# An antibody Fv against a Streptomyces helix-turn-helix protein

The starting design is an antibody Fv that sits against a largely helical face of a helix-turn-helix domain-containing protein from Streptomyces. Nothing here comes from an experiment: the structures and all effects on binding are computed predictions.

Target sequence: MESQRLTPVEAGKIMGVSPQTLANWRWQGIGPTYVKLTPGRGGRIRYTRASVDAWMREREVDTGVAA

Starting design: VH: EVQLVQSGAEVKKPGASVKVSCKASGYTFTSHVIHWVRQAPGQGLEWIGGITIFLGEPKYRRKFQGRVTMTADTSTSTVYMELSSLRSEDTAVYYCTRDQLSRGHLSLAYWGQGTLVTVSS VL: DVQVTQSPSSLSASVGDRVTITCRSSQSITSSFIGSSLSWYLHKPGKAPQLLIYGASNRASGVPDRFSGSGSGTDFTLTISSLQPEDFATYYCLQLLGVPYTFGQGTKVEIK

Predicted structure:
């Protein structure tokens, strides 16, 4: 099982949020885990399908505050 | 124990710059955002900006854009805030503060002791 | 930018009184993904601010039971059920939905 790499646009479509919302969450330290493909500021961002699915699963089960 | 220890009080003249340090300990430095908040005499709390250490990315409140620079040194676990072109209304106590994620909610849970910056002619 | 406005700006109360402070945001700060991005702080002269409430309604560690928070959307409330002498302070709400983070103007609580 390999984890598909997703752009912020692709991840946002799965999650139902804008790429801008995802960028804000990255800065705030919330949302799915991601990697930078290139070092430094402005490097391209990728999510893994596994990290998006795991984050969504936690949100779907937790109707209050995540544990 | 999470601790944020700030540099000492500063007295500056209008037009000068000040650089305040905030040394963090007791946690994984790169895993959190450090914010700066100030309070001028007789005024409320004002968020200045923050820096996401992992990304090396600062964000600033618009009124400070162009006058403030936030940087981090991971080798010393220290964040710096530099404010330039100082004015008398920049006289304030400056706090560094660290975010906390609890039950999916962000807050500013840990605070430095504050640094008084006085700008006078 | 999201503005938050507190009411009242100041109040005087006696020990034992129930005190209510409100915070109103210029747009909703409640979302289905991250809940209500509102926190409350206590600030005394010469000390750093202290977190009281996060996520609109969760008490921070070590905060006494007399402090409670409620609300969602644009309207939020901090309640002190029985005011104590040590509760003389200025209280601030803070929205953390997005940058810039914005504090309310503060509510000064004076003990008679």
């Amino acid at each position: 099982m390999e984890s598909q790499r997703l752009t912020p646009v692709e991840a946002g479509k799965i999650m139902g949020v804008s790429p801008q919302t995802l960028a804000n969450w990255r800065w705030q330290g919330i949302g799915p885990t991601y990697v930078k493909l290139t070092p430094g500021r402005g490097g391209r961002i990728r999510y893994t399908r596994a990290s998006v699915d795991a984050w969504m699963r936690e949100r779907e089960v937790d109707t209050g505050v995540a544990a | 124990e999470v601790q944020l220890v700030q540099s000492g009080a500063e007295v500056k003249k209008p037009g000068a710059s000040v650089k305040v340090s905030c040394k963090a300990s007791g946690y994984t430095f790169t895993s959190h955002v450090i914010h700066w908040v100030r309070q001028a005499p007789g005024q409320g709390l004002e968020w200045i900006g923050g820096i996401t250490i992992f990304l090396g990315e600062p964000k600033y409140r618009r009124k400070f854009q162009g006058r403030v620079t936030m940087t981090a040194d991971t080798s010393t676990s220290t964040v710096y805030m530099e404010l330039s072109s100082l004015r008398s209304e920049d006289t304030a106590v400056y706090y560094c503060t660290r975010d906390q994620l609890s039950r999916g909610h962000l807050s500013l849970a840990y605070w430095g002791q504050g640094t008084l910056v006085t700008v006078s002619s | 930018d999201v503005q938050v406005t507190q009411s009242p700006s100041s109040l005087s109360a006696s020990v034992g009184d129930r005190v209510t402070i409100t915070c109103r945001s210029s747009q909703s700060i409640t979302s289905s993904f991250i809940g209500s991005s509102l926190s409350w702080y206590l600030h005394k002269p010469g000390k750093a601010p202290q977190l009281l409430i996060y996520g609109a309604s969760n008490r921070a560690s070590g905060v006494p039971d007399r402090f409670s928070g409620s609300g969602s959307g644009t309207d939020f409330t901090l309640t002190i059920s029985s005011l104590q002498p040590e509760d003389f302070a200025t209280y601030y709400c803070l929205q953390l939905l997005g940058v810039p983070y914005t504090f309310g103007q503060g509510t000064k609580v004076e003990i008679k």

Numbering is sequential along each chain. Binder residues are marked HC (heavy chain) or LC (light chain), and unmarked residues belong to the target.

The target's Trp27 is surrounded by HC Val33, HC His35, HC Thr52, HC Glu57, HC Lys59 and LC Val99. Beside it, Gln28 hydrogen-bonds to CDR-L3, while leucines in CDR-H3 cover Ile30. Farther out, HC Phe54 rests on Tyr34, and LC Phe33 lies against Val17, Trp25 and Trp55. Each mutant is made from, and compared with, the best design so far, called the template.

## The heavy-chain loops and CDR-L1

What does HC T52I + R103I + G104L do to the starting design?

It scores far below it. HC Thr52, in CDR-H2, hydrogen-bonds to Trp27 and packs against it, whereas the two CDR-H3 positions have no stable contact with the target. The mutant cannot be placed with confidence. Losing the threonine hydroxyl is a plausible cause, but replacing a flexible glycine could also distort CDR-H3.

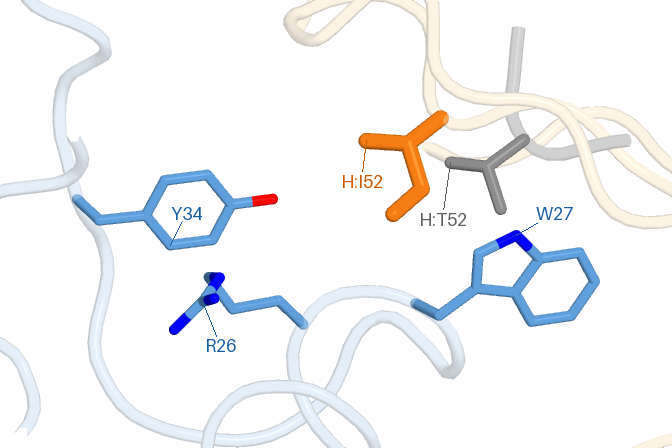
HC T52I is shown with the old side chain in gray, the new one in orange, and the target's Arg26, Trp27 and Tyr34 in blue. These views use one predicted model apiece and draw its polar contacts as dashes; the text counts only contacts that most of the models share.

How does HC H105M fare?

It is predicted to be neutral, so the template stays. Neither histidine nor methionine at this CDR-H3 position keeps in touch with the target. Elsewhere, CDR-L1 gains packing against Met56 and Trp25, while LC Leu97 loses its backbone hydrogen bond to Gln28, shifts that may offset each other.

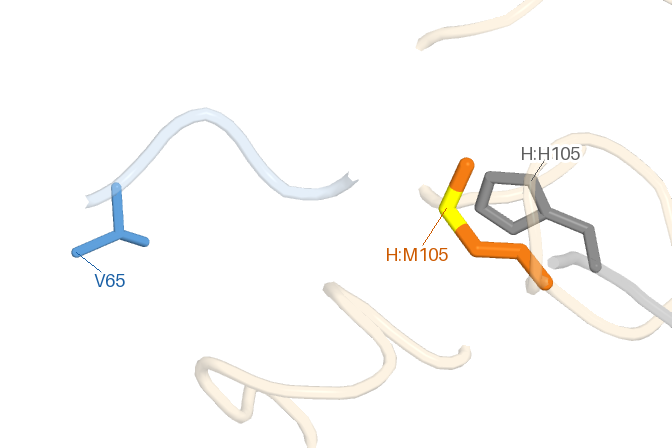
HC H105M is shown with the target's Val65.

What happens with LC F33L + I34T?

This mutant scores below the template and is set aside. In the template's CDR-L1, LC Phe33 covers the nonpolar patch of Val17, Trp25 and Trp55, and LC Ile34 touches Ile30. No reliable pose emerges for the mutant. Both side chains shrink and one turns polar, which probably suits this greasy surface less well, though their effects cannot be separated here.

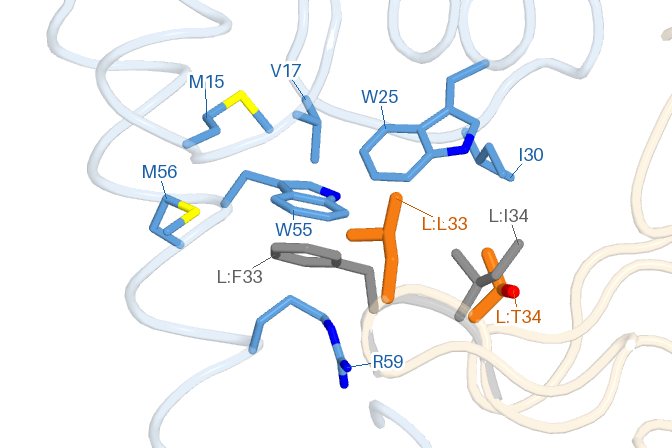
LC F33L + I34T is overlaid on the template's pose, with target residues including Val17, Trp25, Ile30 and Trp55.

And HC G56D + LC F33L?

The pair is predicted to be beneficial and becomes the template. HC Gly56 only grazes Arg41, whereas HC Asp56 makes a backbone hydrogen bond to it, and its negative charge may suit the arginine. LC Leu33 keeps the Trp25, Trp55 and Arg59 contacts and trades Val17 for Met56. HC Leu55 also gains Arg26, and LC Ile34 gains Trp25. Neither substitution can take the credit alone, but leucine's acceptance here casts suspicion on LC I34T in the previous mutant.

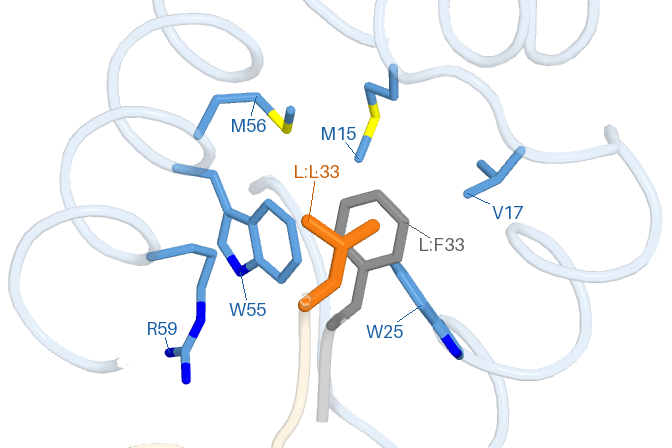
LC F33L appears with the target's Met15, Val17, Trp25, Trp55, Met56 and Arg59.

## In and around CDR-H2

What is the effect of HC L55D + LC S32Y?

The mutant scores about level with the template and is not kept. HC Leu55 leans on Arg26 and Lys36, while aspartate instead forms a salt bridge with Lys36. LC Tyr32, like the serine before it, only skims the target around Thr63. Meanwhile HC Thr52 loses its hydrogen bonds to Trp27 and HC Phe54 leaves Tyr34, which may cancel any gain from the charge pair.

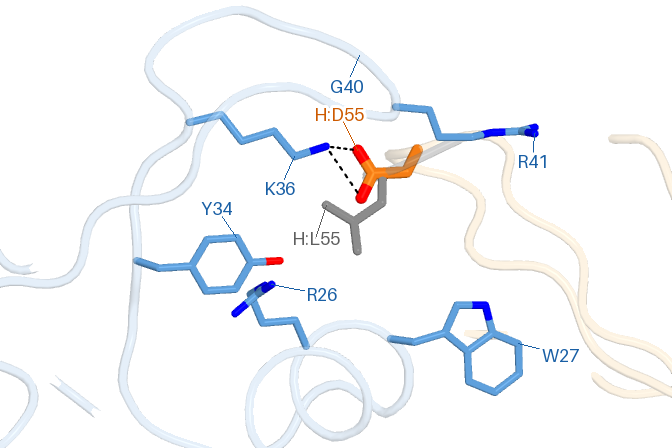
HC L55D is drawn with target residues including Arg26, Tyr34 and Lys36.

How does HC G50W compare with the template?

It is predicted to be strongly deleterious. HC Gly50 lies just within reach of Trp27, and with tryptophan there the complex has no dependable pose. The likely reason is crowding: glycine leaves room beside the target's indole ring that a large side chain would fill.

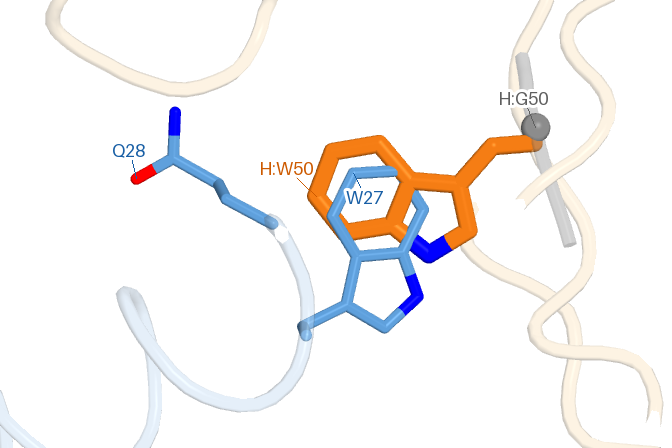
HC G50W is laid onto the template's pose beside the target's Trp27 and Gln28.

What about HC T52S?

This mutant scores far below the template. Threonine both hydrogen-bonds to Trp27 and packs against it. Serine keeps the hydroxyl and lacks only a methyl group, yet gives no trustworthy pose. A polar group alone is apparently insufficient, and the side chain may also need to fill the space and hold that group in position.

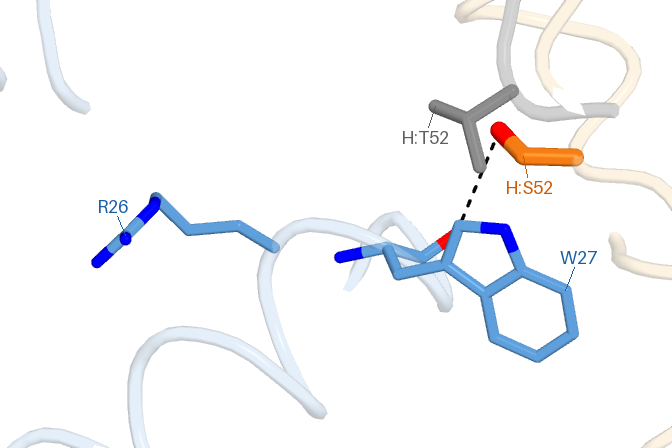
HC T52S is shown with the target's Arg26 and Trp27.

Where does HC L55V rank?

It scores below the template. Leucine reaches Arg26 and Lys36, but the shorter valine merely brushes Lys36. HC Phe54 loses its packing against Tyr34 and Lys36, as does HC Thr52 against Trp27, although HC Glu57 picks up Arg41. Valine seems to give up leucine's reach without offering a replacement such as aspartate's salt bridge.

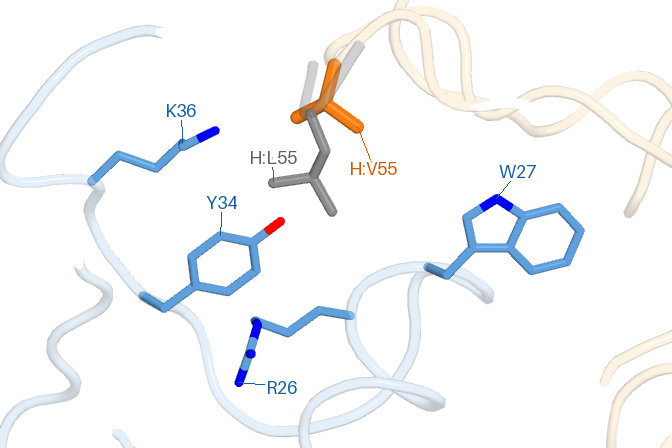
HC L55V appears with the target's Arg26, Trp27, Tyr34 and Lys36.

What comes of HC G50Y?

The substitution is predicted to be strongly deleterious. Glycine's glancing contact with Trp27 gives way to a complex that cannot be modelled confidently. Tyrosine thus behaves like tryptophan, supporting the inference that an aromatic ring does not fit here.

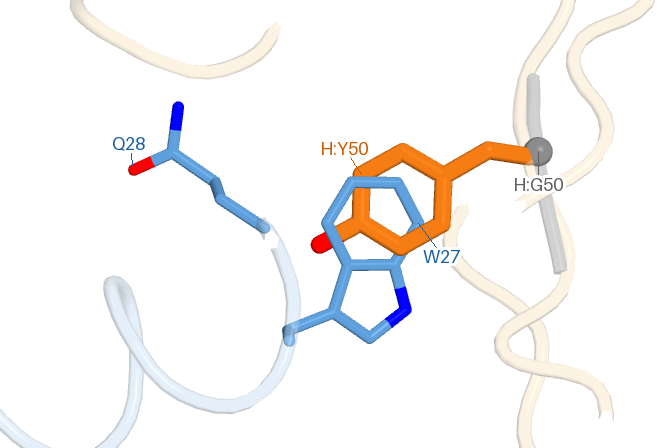
HC G50Y is superimposed on the template's pose, with the target's Trp27 and Gln28.

## The loops around the target's Trp27 and Gln28

How does HC T52S + HC L106T + LC Y101T perform?

It scores far below the template. HC Leu106 normally covers Gln28 and Ile30, and LC Tyr101 hydrogen-bonds to Gln28. Threonine may be too short for either role, but there is no reliable pose to check. Since HC T52S is very costly alone, the result says little about the other two substitutions.

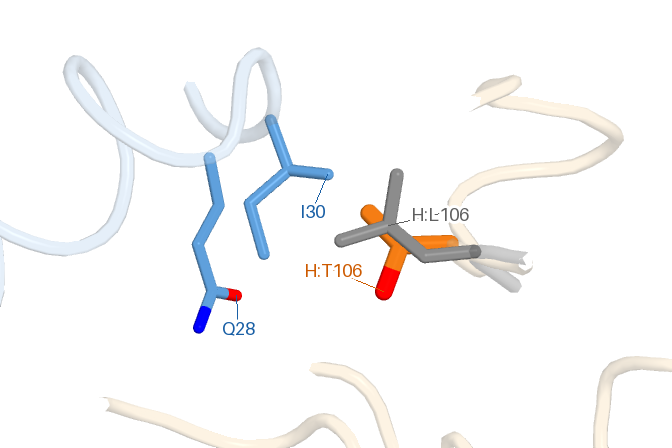
HC L106T is drawn with the target's Gln28 and Ile30.

What does HC T52S + LC V99T do?

This pair is predicted to be strongly deleterious. Both original residues lie against Trp27, and the mutant's placement is uncertain. Threonine resembles valine in shape but brings a hydroxyl to the ring's surroundings. That need not be the problem, because HC T52S could account for the drop by itself.

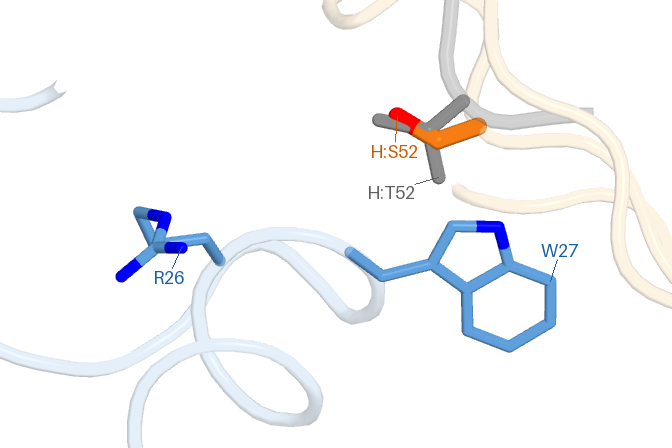
HC T52S appears beside the target's Arg26 and Trp27.

And HC D56Q + L106F?

The mutant scores far below the template. Glutamine removes the negative charge near Arg41, where HC Asp56 makes its backbone hydrogen bond, and phenylalanine puts a rigid ring where leucine meets Gln28 and Ile30. Lost charge pairing or crowding could be responsible; with no convincing pose and neither substitution tried alone, the cause stays open.

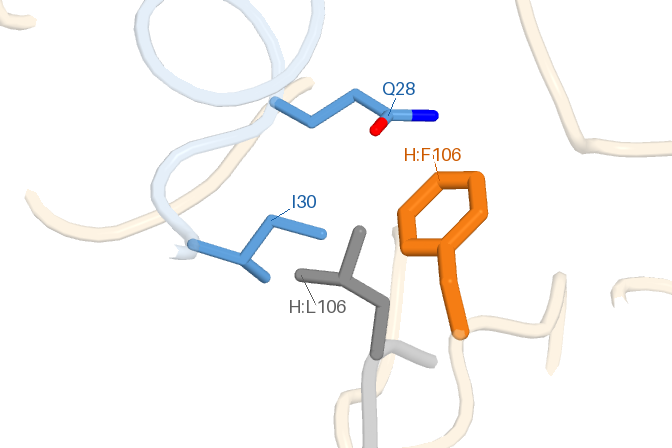
HC L106F is shown with the target's Gln28 and Ile30.

What is the outcome of HC T52E?

It is predicted to be strongly deleterious. Threonine's close fit and hydrogen bonds with Trp27 are replaced by no well-defined arrangement. Glutamate is longer and charged, so it probably fits poorly and is costly to shield from water beside the indole ring.

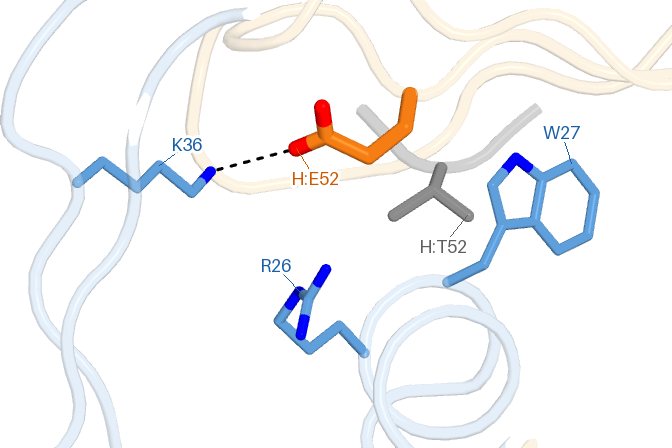
HC T52E is drawn with the target's Arg26, Trp27 and Lys36.

How does HC G50R + HC L55W + LC L97G fare?

It scores far below the template, and no credible pose is found. Arginine adds bulk and charge beside Trp27, tryptophan enlarges the side chain facing Arg26 and Lys36, and glycine may loosen the CDR-L3 backbone that bonds to Gln28. The earlier results at HC position 50 make arginine a suspect, though any of the three could contribute.

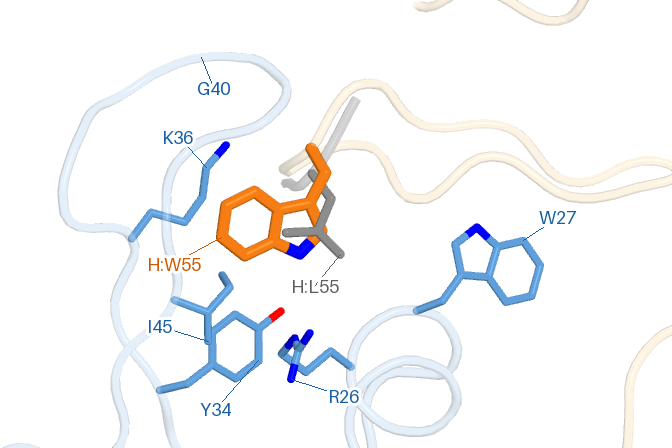
HC L55W is overlaid on the template's pose, with target residues including Arg26, Tyr34 and Lys36.

What happens with HC L101F + LC L33D + LC Y101T?

The combination is predicted to be strongly deleterious. It enlarges HC Leu101 against Ile30, puts a charge where LC Leu33 meets Trp25, Trp55 and Met56, and removes the tyrosine that bonds to Gln28. Aspartate seems a poor match for that nonpolar patch, but the mutant has no settled pose and the blame cannot be divided.

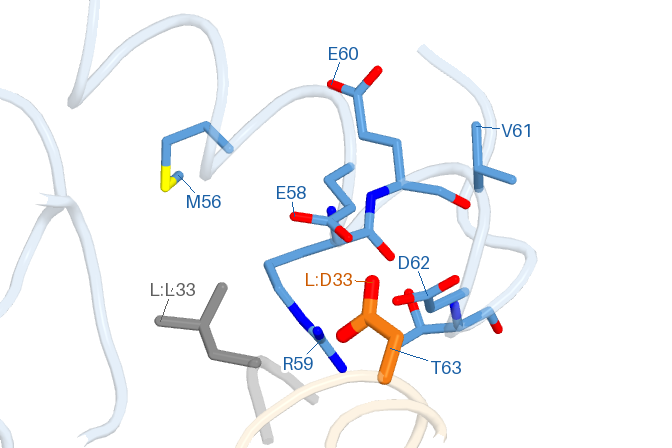
LC L33D is laid onto the template's pose, with target residues including Met56, Arg59 and Thr63.

What about HC T52N?

This mutant scores above the template and replaces it. Threonine hydrogen-bonds only to Trp27, while asparagine bonds to the backbone of both Arg26 and Trp27 and still packs against the tryptophan. Its compact, neutral amide appears to offer a mix of reach and polarity that serine and glutamate lack.

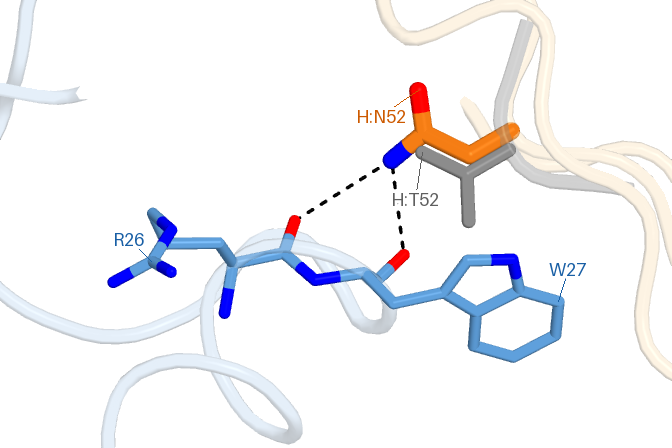
HC T52N is shown with the target's Arg26 and Trp27.

## CDR-H3 and the light-chain loops

What is the effect of HC D99S + HC R103G + LC G98D?

It is predicted to be beneficial, and all three substitutions enter the template. LC Gly98 hardly reaches Gln28, whereas LC Asp98 hydrogen-bonds to Asn24 and packs against it. LC Tyr101 adds packing against Gln28. In CDR-H3, position 99 still only grazes Gln28 and position 103 still has no lasting contact. The new polar pairing with Asn24 is the most visible explanation, but it is not tested alone.

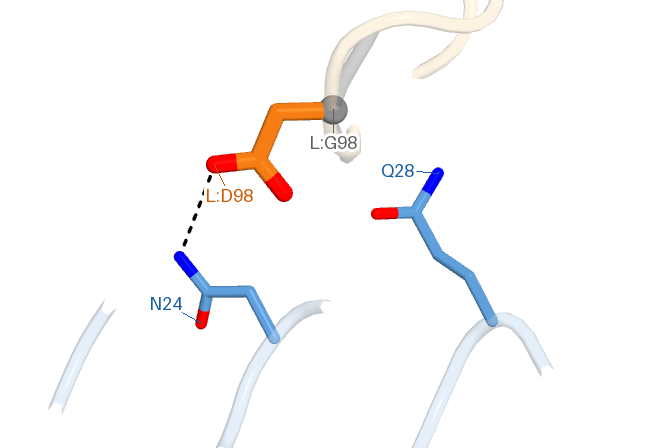
LC G98D appears with the target's Asn24 and Gln28.

How does HC G103R + LC L33F + LC V99T compare?

It is predicted to be neutral, leaving the template unchanged. HC Arg103, like glycine, finds no steady partner. LC Phe33 regains Val17 in place of Met56 and makes a backbone hydrogen bond to Arg59, while LC Thr99 lies against Trp27 as valine does. LC Ile34 loses Trp55, and LC Asp98 loses its hydrogen bond to Asn24. Either gains and losses balance, or that bond is not the whole reason for the previous improvement.

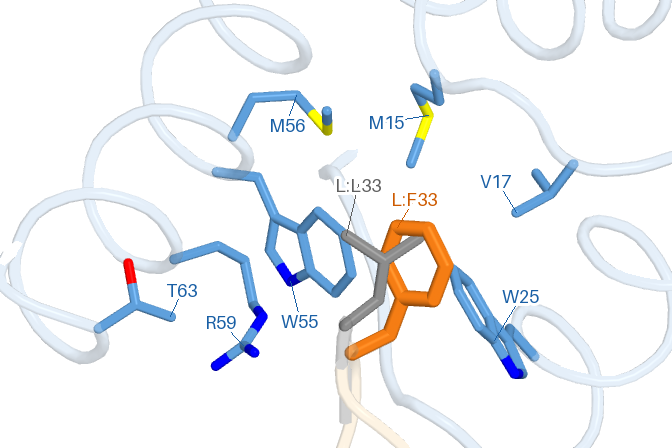
LC L33F is drawn with target residues including Val17, Trp25, Trp55, Met56 and Arg59.

## The whole interface

The best design carries HC T52N + G56D + D99S + R103G and LC F33L + G98D. It scores far above the starting design, and its interface is predicted with confidence.

Final design: VH: EVQLVQSGAEVKKPGASVKVSCKASGYTFTSHVIHWVRQAPGQGLEWIGGINIFLDEPKYRRKFQGRVTMTADTSTSTVYMELSSLRSEDTAVYYCTRSQLSGGHLSLAYWGQGTLVTVSS VL: DVQVTQSPSSLSASVGDRVTITCRSSQSITSSLIGSSLSWYLHKPGKAPQLLIYGASNRASGVPDRFSGSGSGTDFTLTISSLQPEDFATYYCLQLLDVPYTFGQGTKVEIK

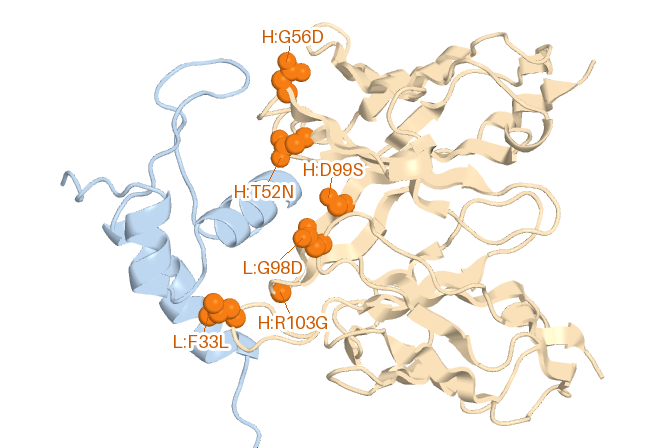
The final complex is shown with the target in pale blue, the binder in pale orange, and side chains that differ from the start as orange spheres.

The predictions favor a binder that encloses the target's Trp27 and hydrogen-bonds to Gln28. The clearest preferences are in CDR-H2: glycine at HC 50 to leave room, asparagine at HC 52 to meet the target backbone, and leucine over valine at HC 55. Aspartates at HC 56 and LC 98, facing Arg41 and Asn24, belong to favored combinations, although neither is tested alone.

The nonpolar surface of Trp25, Ile30 and Trp55 appears to want hydrophobic partners: leucine or phenylalanine at LC 33, isoleucine at LC 34 and leucine at HC 101. HC Leu106 and LC Tyr101 are worth keeping against Gln28, though all this evidence comes from combined substitutions. The predictions argue against bulk at HC 50, against serine or glutamate at HC 52 and, less certainly, against polar or charged side chains at LC 33 and LC 34.